# Designing a minibinder against an McjB C-terminal domain protein

The target was a Pseudomonas protein containing a C-terminal domain of the kind found in McjB, the microcin J25-processing protein. The sequence used may represent just one domain.

Target sequence: MLRSAALELATSFRLAVEMVVQTDDVPMHIQGFPRGCCGIISELMGDYLNTVGLGEFFYVCGMKDGASHAWLEVDGLIVDITGDQFPDRSSIYADTPDAWYGEWEEDIKHLAVHEPSAFFYGEERRFLERVLEHINRNEAAGAGLPK

Starting minibinder, 82 residues: RVVLTRQLAVIFDEEEGTIYKYFEGDDGRLYALLTPASNPGPAHPEKIEVTPEEIERAIAKLPVLEPQRERLKEAIERARRR

Structure prediction before any mutation:
């Protein structure tokens, strides 16, 4: 039940990201989606999934051979929508870890959240808002979304 | 390995150009994750342990949203009692 709900919401989120990155006014570090943005995308999706109450999602970053990769973890499940930047990995992963995830040395793990500072309103927040707008237009179900 | 269980605050140090995200760890200690404001996207930010005194100095000179200030004060009190 959690796995299938996470897969459904991650799929909706990924499809919305794919639509939004094709528009103008995309943050430079997200324009190459899925490459080069696994951290910020995981943070934004995890904030969304935690906000709608699906579970307690953690941002996880692992290191392998000097490279980094980030994804979400919840109750022993991995949720990753940027894995297809690597050979032979799916665009959406929502399952218990396979051997590939065991190859990374996890270094950072924190509760997923994206909050503003008092002084700074980030372009990432506006990007998330556009992603959620796409999700809301395509979903009849009432997720508690901001304007 | 420490799990950072709750984000306490996000503080932008404009002079330094650094975004600090403060967390409480499951070990009862306080941490900051640092990223440059000009490129906030790296998957692996720098992680440092911070003291209550370091946080108090930061919030004395930098703007902090009120709910975040309250979370920081509560976390500092917990850390000092440990």
């Amino acid at each position: 039940m959690l796995r299938s709900a996470a897969l459904e919401l991650a799929t909706s989120f990924r499809l919305a990201v794919e639509m939004v990155v094709q528009t103008d006014d995309v943050p430079m570090h997200i324009q190459g989606f899925p490459r080069g943005c696994c951290g910020i995308i995981s943070e934004l999706m995890g904030d969304y999934l935690n906000t709608v109450g699906l579970g307690e999602f953690f941002y996880v970053c692992g290191m392998k051979d000097g490279a980094s990769h980030a994804w979400l973890e919840v109750d022993g499940l991995i949720v990753d929508i940027t894995g297809d930047q690597f050979p032979d990995r799916s665009s959406i992963y929502a399952d218990t870890p396979d051997a590939w995830y065991g190859e990374w040395e996890e270094d950072i793990k924190h509760l997923a959240v994206h909050e503003p500072s008092a002084f700074f309103y980030g372009e990432e927040r506006r990007f998330l808002e556009r992603v959620l707008e796409h999700i809301n237009r395509n979903e009849a179900a009432g997720a508690g979304l901001p304007k | 390995r420490v799990v950072l269980t709750r984000q306490l605050a996000v503080i932008f140090d404009e002079e330094e150009g650094t975004i600090y995200k403060y967390f409480e760890g499951d070990d009862g200690r306080l941490y900051a994750l640092l990223t440059p404001a000009s490129n906030p996207g790296p998957a692996h930010p720098e992680k440092i342990e911070v003291t209550p005194e370091e946080i108090e100095r930061a919030i004395a000179k930098l703007p902090v949203l009120e709910p975040q200030r309250e979370r920081l004060k509560e976390a500092i009190e917990r850390a000092r009692r440990r």

The site included the target's strand from Glu106 to Leu111, the following loop out to Phe120, strand residues such as Phe58 and Tyr59, and the helical Glu43. All structures and binding effects were computed, with none measured experimentally. Each design was made from the best design so far, and every mutation was in the binder.

## Serine in place of Val10

Val10, in the binder's first strand, rested against the target's Glu115, Pro116 and Ser117. With serine there, predicted binding deteriorated sharply relative to the starting design. No reliable bound arrangement emerged. Serine is smaller and more polar than valine, so it probably gave this target loop too little nonpolar surface.

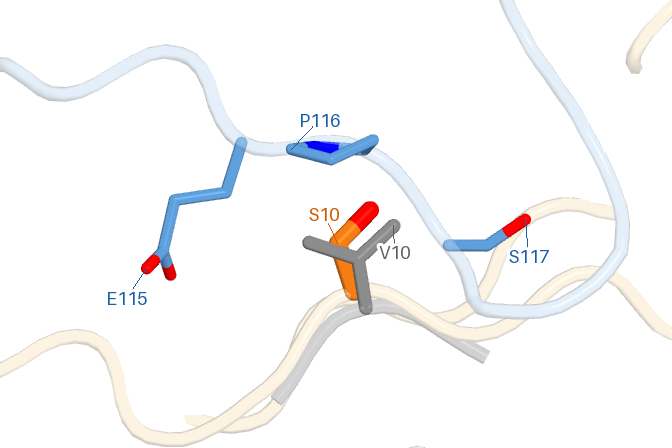
Serine (orange) in place of Val10 (gray), overlaid on the earlier pose, with the target's Glu115, Pro116 and Ser117 in blue. The close-ups each come from a single predicted structure, whose polar contacts are dashed; the text follows the consensus of the predictions, so the two can differ.

## Asparagine in place of Val3

Val3, in the binder's N-terminal loop, touched the target's Phe58 and Lys109. Introducing asparagine was predicted to leave binding about the same, and the mutation was not kept. Asn3 retained only the Lys109 contact, while the binder's Thr5 picked up Phe58 and its Ala43 met the target's His69. These gains may have offset the loss.

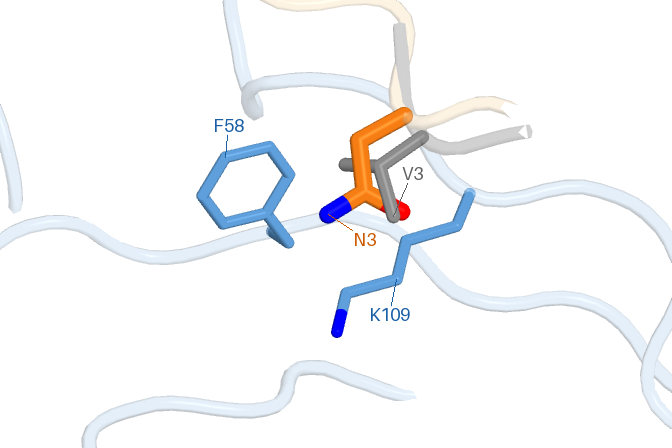
Asparagine in place of Val3, beside the target's Phe58 and Lys109.

## Proline in place of Thr5

Thr5, in the same loop, only grazed the target's Leu111. With proline, the binder appeared in the model to bind more tightly, and this became the best design so far. Pro5 lay against the target's Phe58. Proline offers a nonpolar ring to an aromatic neighbor and restricts the backbone, and either property could have helped.

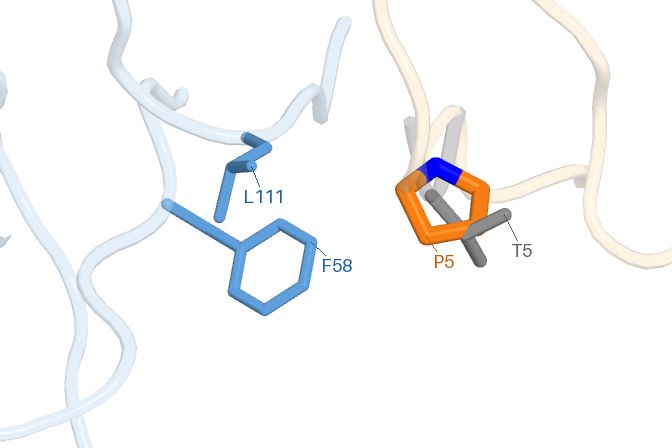
Proline in place of Thr5, with the target's Phe58 and Leu111.

## Aspartate in place of Leu65

Leu65, in a binder loop, covered the target's Pro116, Ser117 and Ala118. Given aspartate, the model expected greatly diminished binding compared with the Pro5 design. It could not place the binder with confidence. Burying a carboxylate is costly, and these three target residues offered no positive charge in return, which may explain the loss.

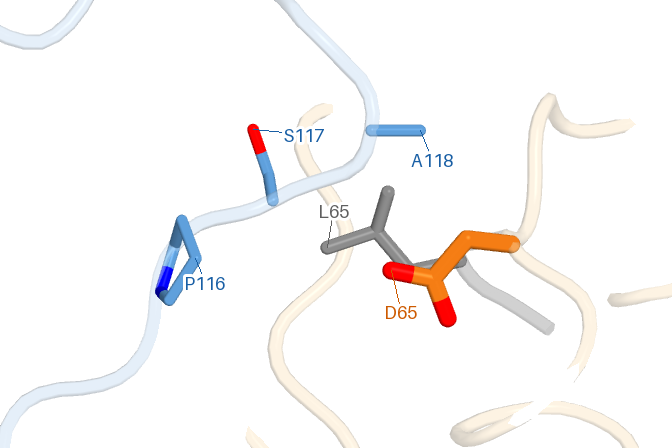
Aspartate in place of Leu65, overlaid on the earlier pose beside the target's Pro116, Ser117 and Ala118.

## Tyrosine in place of Ala43

Ala43, in another binder loop, formed a backbone hydrogen bond to the target's Tyr59. With tyrosine, predicted binding held steady, so alanine stayed.

Tyr43 kept that bond, touched the target's Gly39 and Tyr59, and hydrogen-bonded to its His110. The binder's Gly41 and Pro42 gained backbone bonds too, but its His44 lost packing against the target's Asp107 and Ile108. The loop seemed to have traded one set of contacts for another.

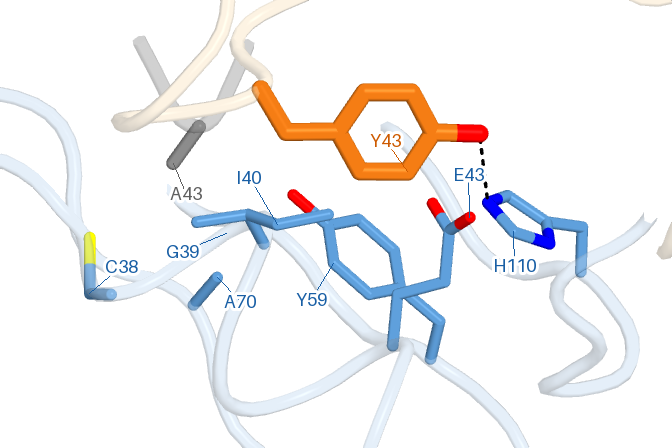
Tyrosine in place of Ala43, among target residues including Gly39, Tyr59 and His110.

## Leucine in place of Val10

The binder's Val10 still sat against the target's Glu115, Pro116 and Ser117. Introducing leucine was predicted to lower binding greatly, and valine was retained. Leu10 touched the target's Ser117 and Phe119, and the binder's Gln7 lost its hydrogen bond to Glu115. Since both serine and leucine fared poorly, this position probably needed valine's compact, branched shape as well as its nonpolar character.

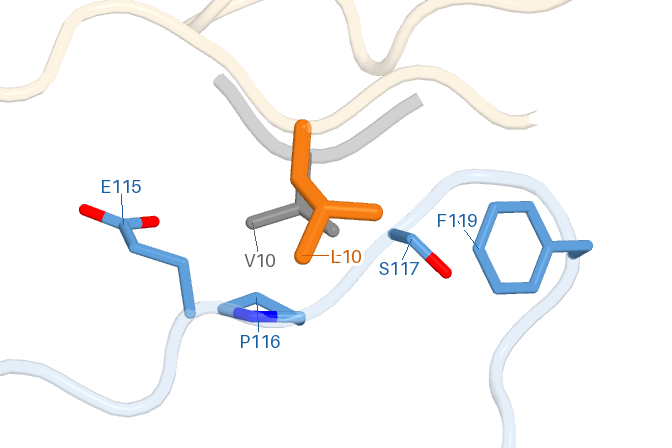
Leucine in place of Val10, with the target's Glu115, Pro116, Ser117 and Phe119.

## Tyrosine in place of Pro63

In the best design so far, the binder's loop residue Pro63 just brushed the target's Ala118. With tyrosine, the modelled binder appeared to bind about as tightly, and proline stayed. Tyr63 leaned on the target's Phe119. Aromatic rings often pair favorably, but this pairing evidently brought little net benefit.

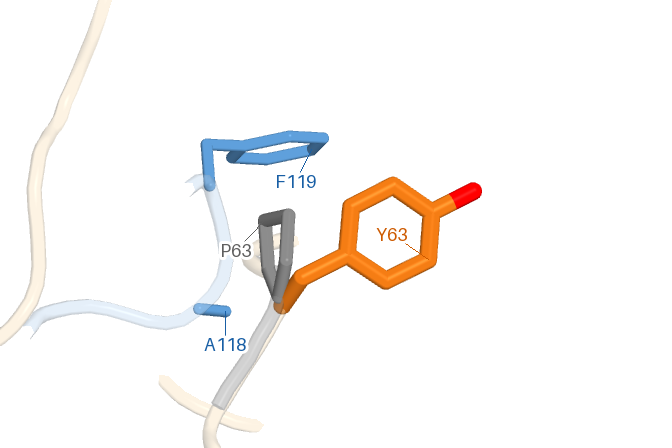
Tyrosine in place of Pro63, near the target's Ala118 and Phe119.

## Asparagine in place of Gln7

Gln7, in the binder's first strand, touched the target's Val113 and hydrogen-bonded to its Glu115. Given asparagine, the model expected much weaker binding, and the mutation was dropped.

The binder shifted, and Asn7 bonded to the target's His110. The binder's Leu4 lost its contact with His110 and its backbone hydrogen bonds to the target's Lys109 and Leu111. Asparagine carries the same amide on a chain one carbon shorter, so inadequate reach was the likely problem.

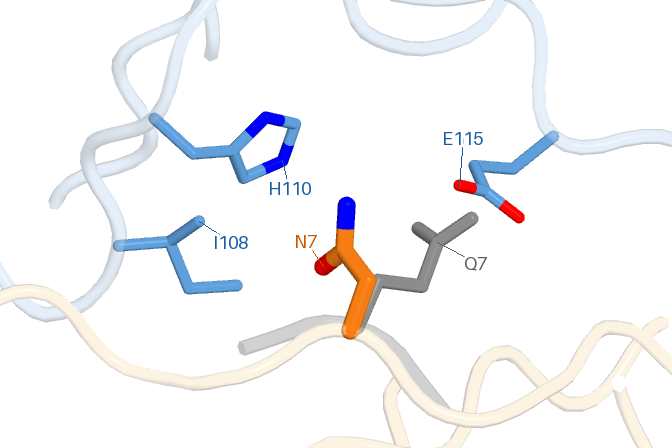
Asparagine in place of Gln7, with the earlier binder overlaid on the new pose near the target's Ile108, His110 and Glu115.

## Methionine in place of Arg1

Arg1, at the binder's N-terminus, by now made only glancing contact with the target's Asp107. With methionine, predicted binding improved over the best design so far, and Met1 was carried forward alongside Pro5.

Met1 lay along the target's Glu106, Asp107, Ile108 and Lys109. Although three of these are charged, their carbon atoms can support a flexible nonpolar side chain. Gains elsewhere, including a backbone hydrogen bond from the binder's Gly41 to the target's Ile40, may also have contributed.

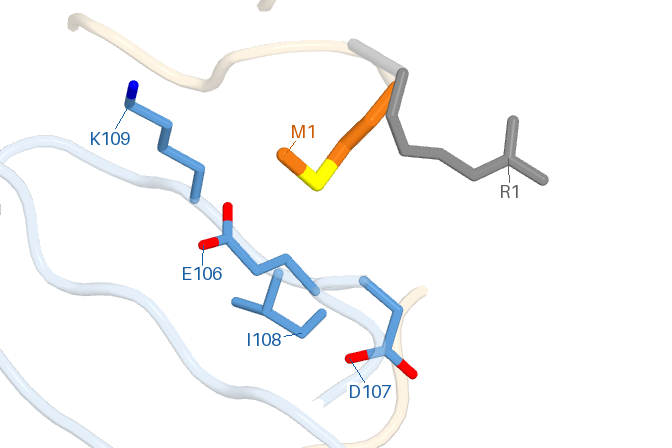
Methionine in place of Arg1, with the target's Glu106 through Lys109.

## Phenylalanine in place of Gln7, aspartate in place of Pro42 and proline in place of Ala43

The binder's Gln7 contacted the target's Val113 and Glu115, while Pro42 skimmed the target's Gly36, Gly39 and Tyr59. The binder's Ala43 bonded through its backbone to Tyr59 and touched the target's Ser68, His69 and Ala70. Introducing the three mutations was predicted to raise binding, and all were carried forward.

Phe7 lay against Val113 and Glu115, and the binder's Gln68 gained a hydrogen bond to Glu115. Asp42 had no lasting target contact. Pro43 kept the Tyr59 bond and nestled against the target's Cys38, Cys61 and Ser68. Meanwhile, the binder's Val10 lost some packing and its Gly41 lost a backbone bond. The two new rings plausibly improved the fit, but no single mutation could be credited.

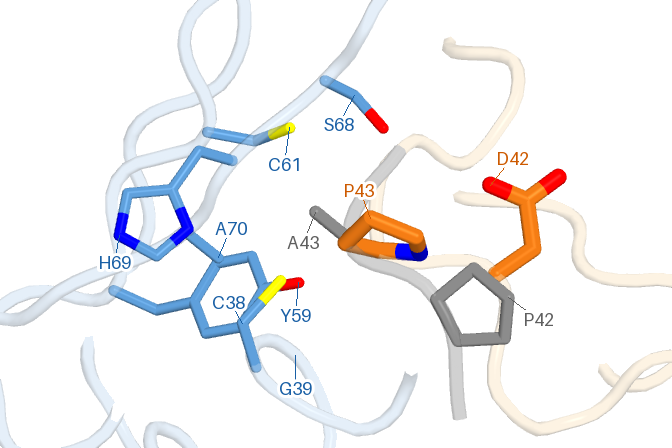
Proline in place of Ala43 and aspartate in place of Pro42, among target residues including Cys38, Tyr59, Cys61 and Ser68.

## Tyrosine in place of Lys21

Lys21, in the binder's second strand, formed a salt bridge with the target's Glu43. With tyrosine, the binder was predicted to bind far less tightly, so lysine stayed. The model found no dependable complex. Losing the charge pair was a likely cause, though the bulky ring might also have fitted poorly.

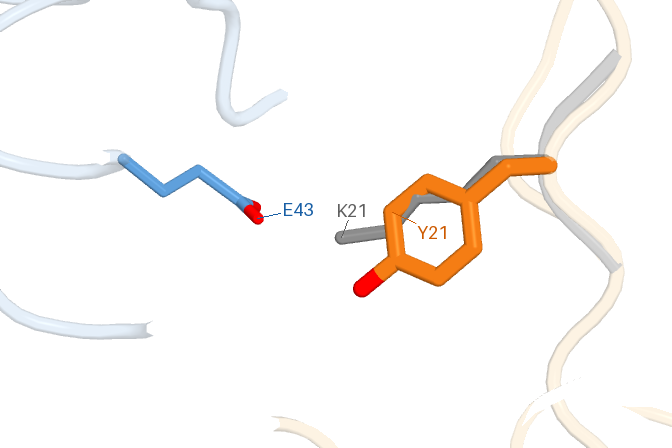
Tyrosine in place of Lys21, overlaid on the earlier pose beside the target's Glu43.

## Lysine in place of Leu4, glutamate in place of His44 and valine in place of Leu65

All three positions lay in binder loops. Leu4 paired its backbone with the target's Lys109 and Leu111 and touched His110 between them. His44 met the target's Cys61, Met63 and Asp107, and Leu65 covered the target's Pro116 through Ala118.

Given these mutations, the model expected severely diminished binding, and none was kept. The binder's placement was too uncertain to reveal new contacts. Either added charge, or valine's shorter reach, could have been responsible.

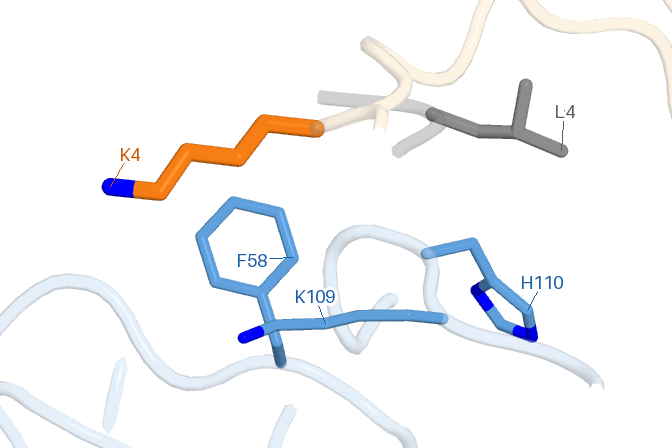
Lysine in place of Leu4, overlaid on the earlier pose near the target's Phe58, Lys109 and His110.

## Glutamate in place of His44

The binder's His44 rested on the target's Cys61, Met63 and Asp107, hydrogen-bonding to the last. With glutamate as the only mutation, predicted binding deteriorated steeply against the best design so far, and histidine stayed.

The binder moved, taking Glu44 to the target's Gly66 and Ala67. The binder's Lys47 gained a salt bridge to Asp107, but Met1 lost its hold on the target's Glu106 through Ile108. Repulsion between Glu44 and Asp107 was a plausible cause. This mutation could have accounted for the preceding result, although that did not show the other two to be harmless.

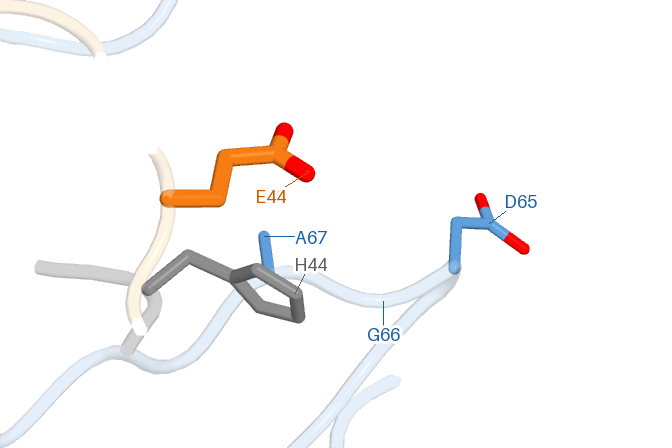
Glutamate in place of His44, with the earlier binder overlaid on the new pose near the target's Asp65, Gly66 and Ala67.

## Tyrosine in place of Phe7

The binder's Phe7 lay against the target's Val113 and Glu115. Introducing tyrosine was expected to leave binding essentially unchanged, and phenylalanine remained. Tyr7 kept both contacts and added a hydrogen bond to Glu115, while a few contacts changed elsewhere. Taken with glutamine and asparagine, the two rings suggested that reaching this patch mattered more than hydrogen-bonding to it.

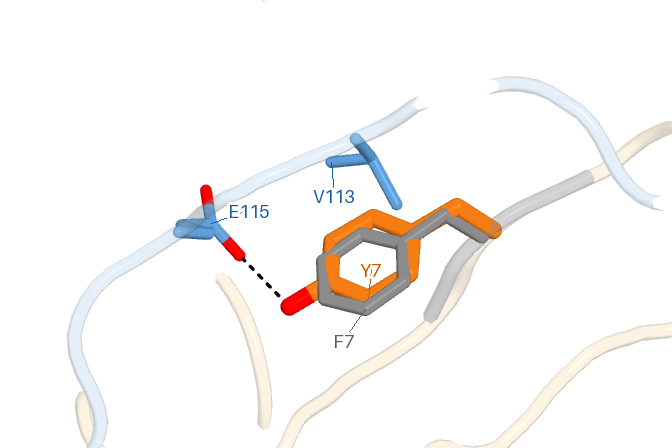
Tyrosine in place of Phe7, beside the target's Val113 and Glu115.

## Glutamine in place of Pro67

Pro67, in the binder's second helix, had no persistent contact with the target. With glutamine, the binder appeared in the model to bind about as tightly, and the mutation was not adopted. Gln67 likewise found no steady partner, probably because this position lay outside the interface.

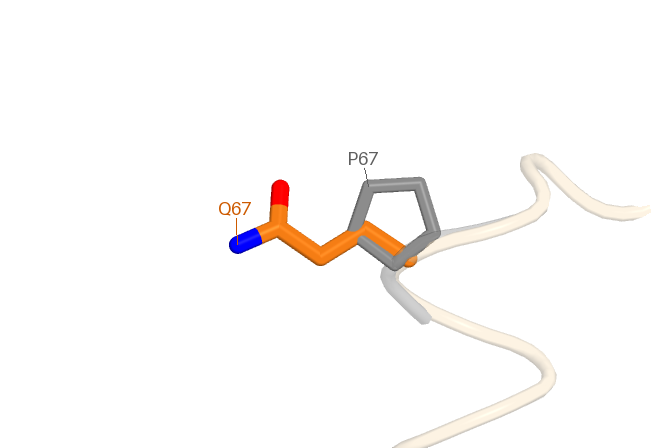
Glutamine in place of Pro67, with no target residue near enough to be drawn.

## Glutamine in place of Phe23

Phe23, in the binder's second strand, pressed against the target's His110 and Val113. Given glutamine, the model expected greatly diminished binding, so phenylalanine stayed. The binder repositioned, with Gln23 hydrogen-bonding to the target's Asp107 and touching its Ile108, while the binder's Met1 lost contact with both and with the target's Glu106. A flexible amide probably could not replace the ring's broad nonpolar face.

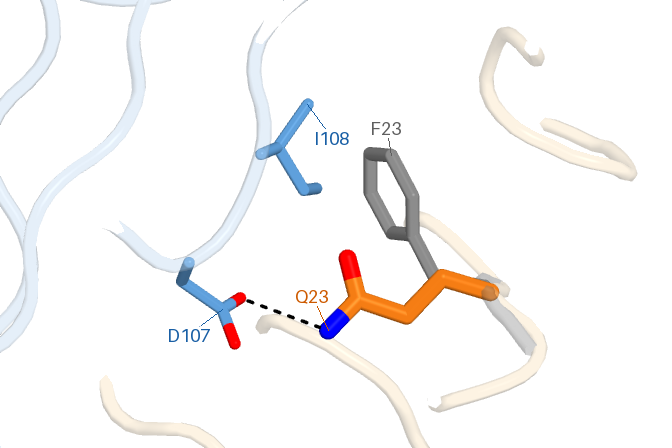
Glutamine in place of Phe23, with the earlier binder overlaid on the new pose near the target's Asp107 and Ile108.

## The resulting design

The best design overall carried methionine in place of Arg1, proline in place of Thr5, phenylalanine in place of Gln7, aspartate in place of Pro42 and proline in place of Ala43. Its predicted binding was far better than the starting design's, and its interface was modelled with confidence.

Final sequence: MVVLPRFLAVIFDEEEGTIYKYFEGDDGRLYALLTPASNPGDPHPEKIEVTPEEIERAIAKLPVLEPQRERLKEAIERARRR

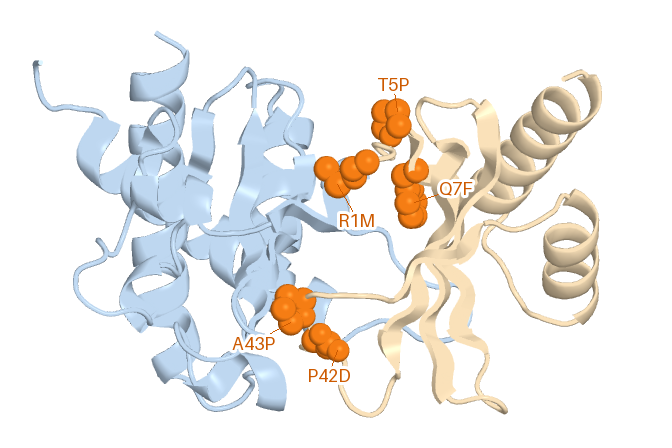
The whole final complex, with the target pale blue, the binder pale orange and the side chains that differ from the start as orange spheres.

## What this target wants from a binder

Along the target's Glu106 to Leu111 strand, the predictions favored backbone pairing by the binder's Leu4, a flexible nonpolar Met1 and an aromatic Phe23, with Pro5 against the target's Phe58. Against the target's Val113 to Phe120 loop, they favored a binder side chain with enough reach at position 7, a compact Val10 and a nonpolar Leu65. The binder's Phe12, Gln68 and Arg71 also contacted this loop but were never varied.

Elsewhere, the predictions favored a positive Lys21 opposite the target's Glu43 and histidine at binder position 44 beside the target's Asp107. Binder position 43 kept its backbone bond to the target's Tyr59 with alanine, tyrosine or proline.

They disfavored acidic side chains at binder positions 44 and 65, serine or leucine at 10, the short asparagine at 7, tyrosine at 21 and glutamine at 23. Extra side-chain hydrogen bonds at positions 7 and 43 brought no clear predicted gain, which suggested that matching shape and charge counted for more.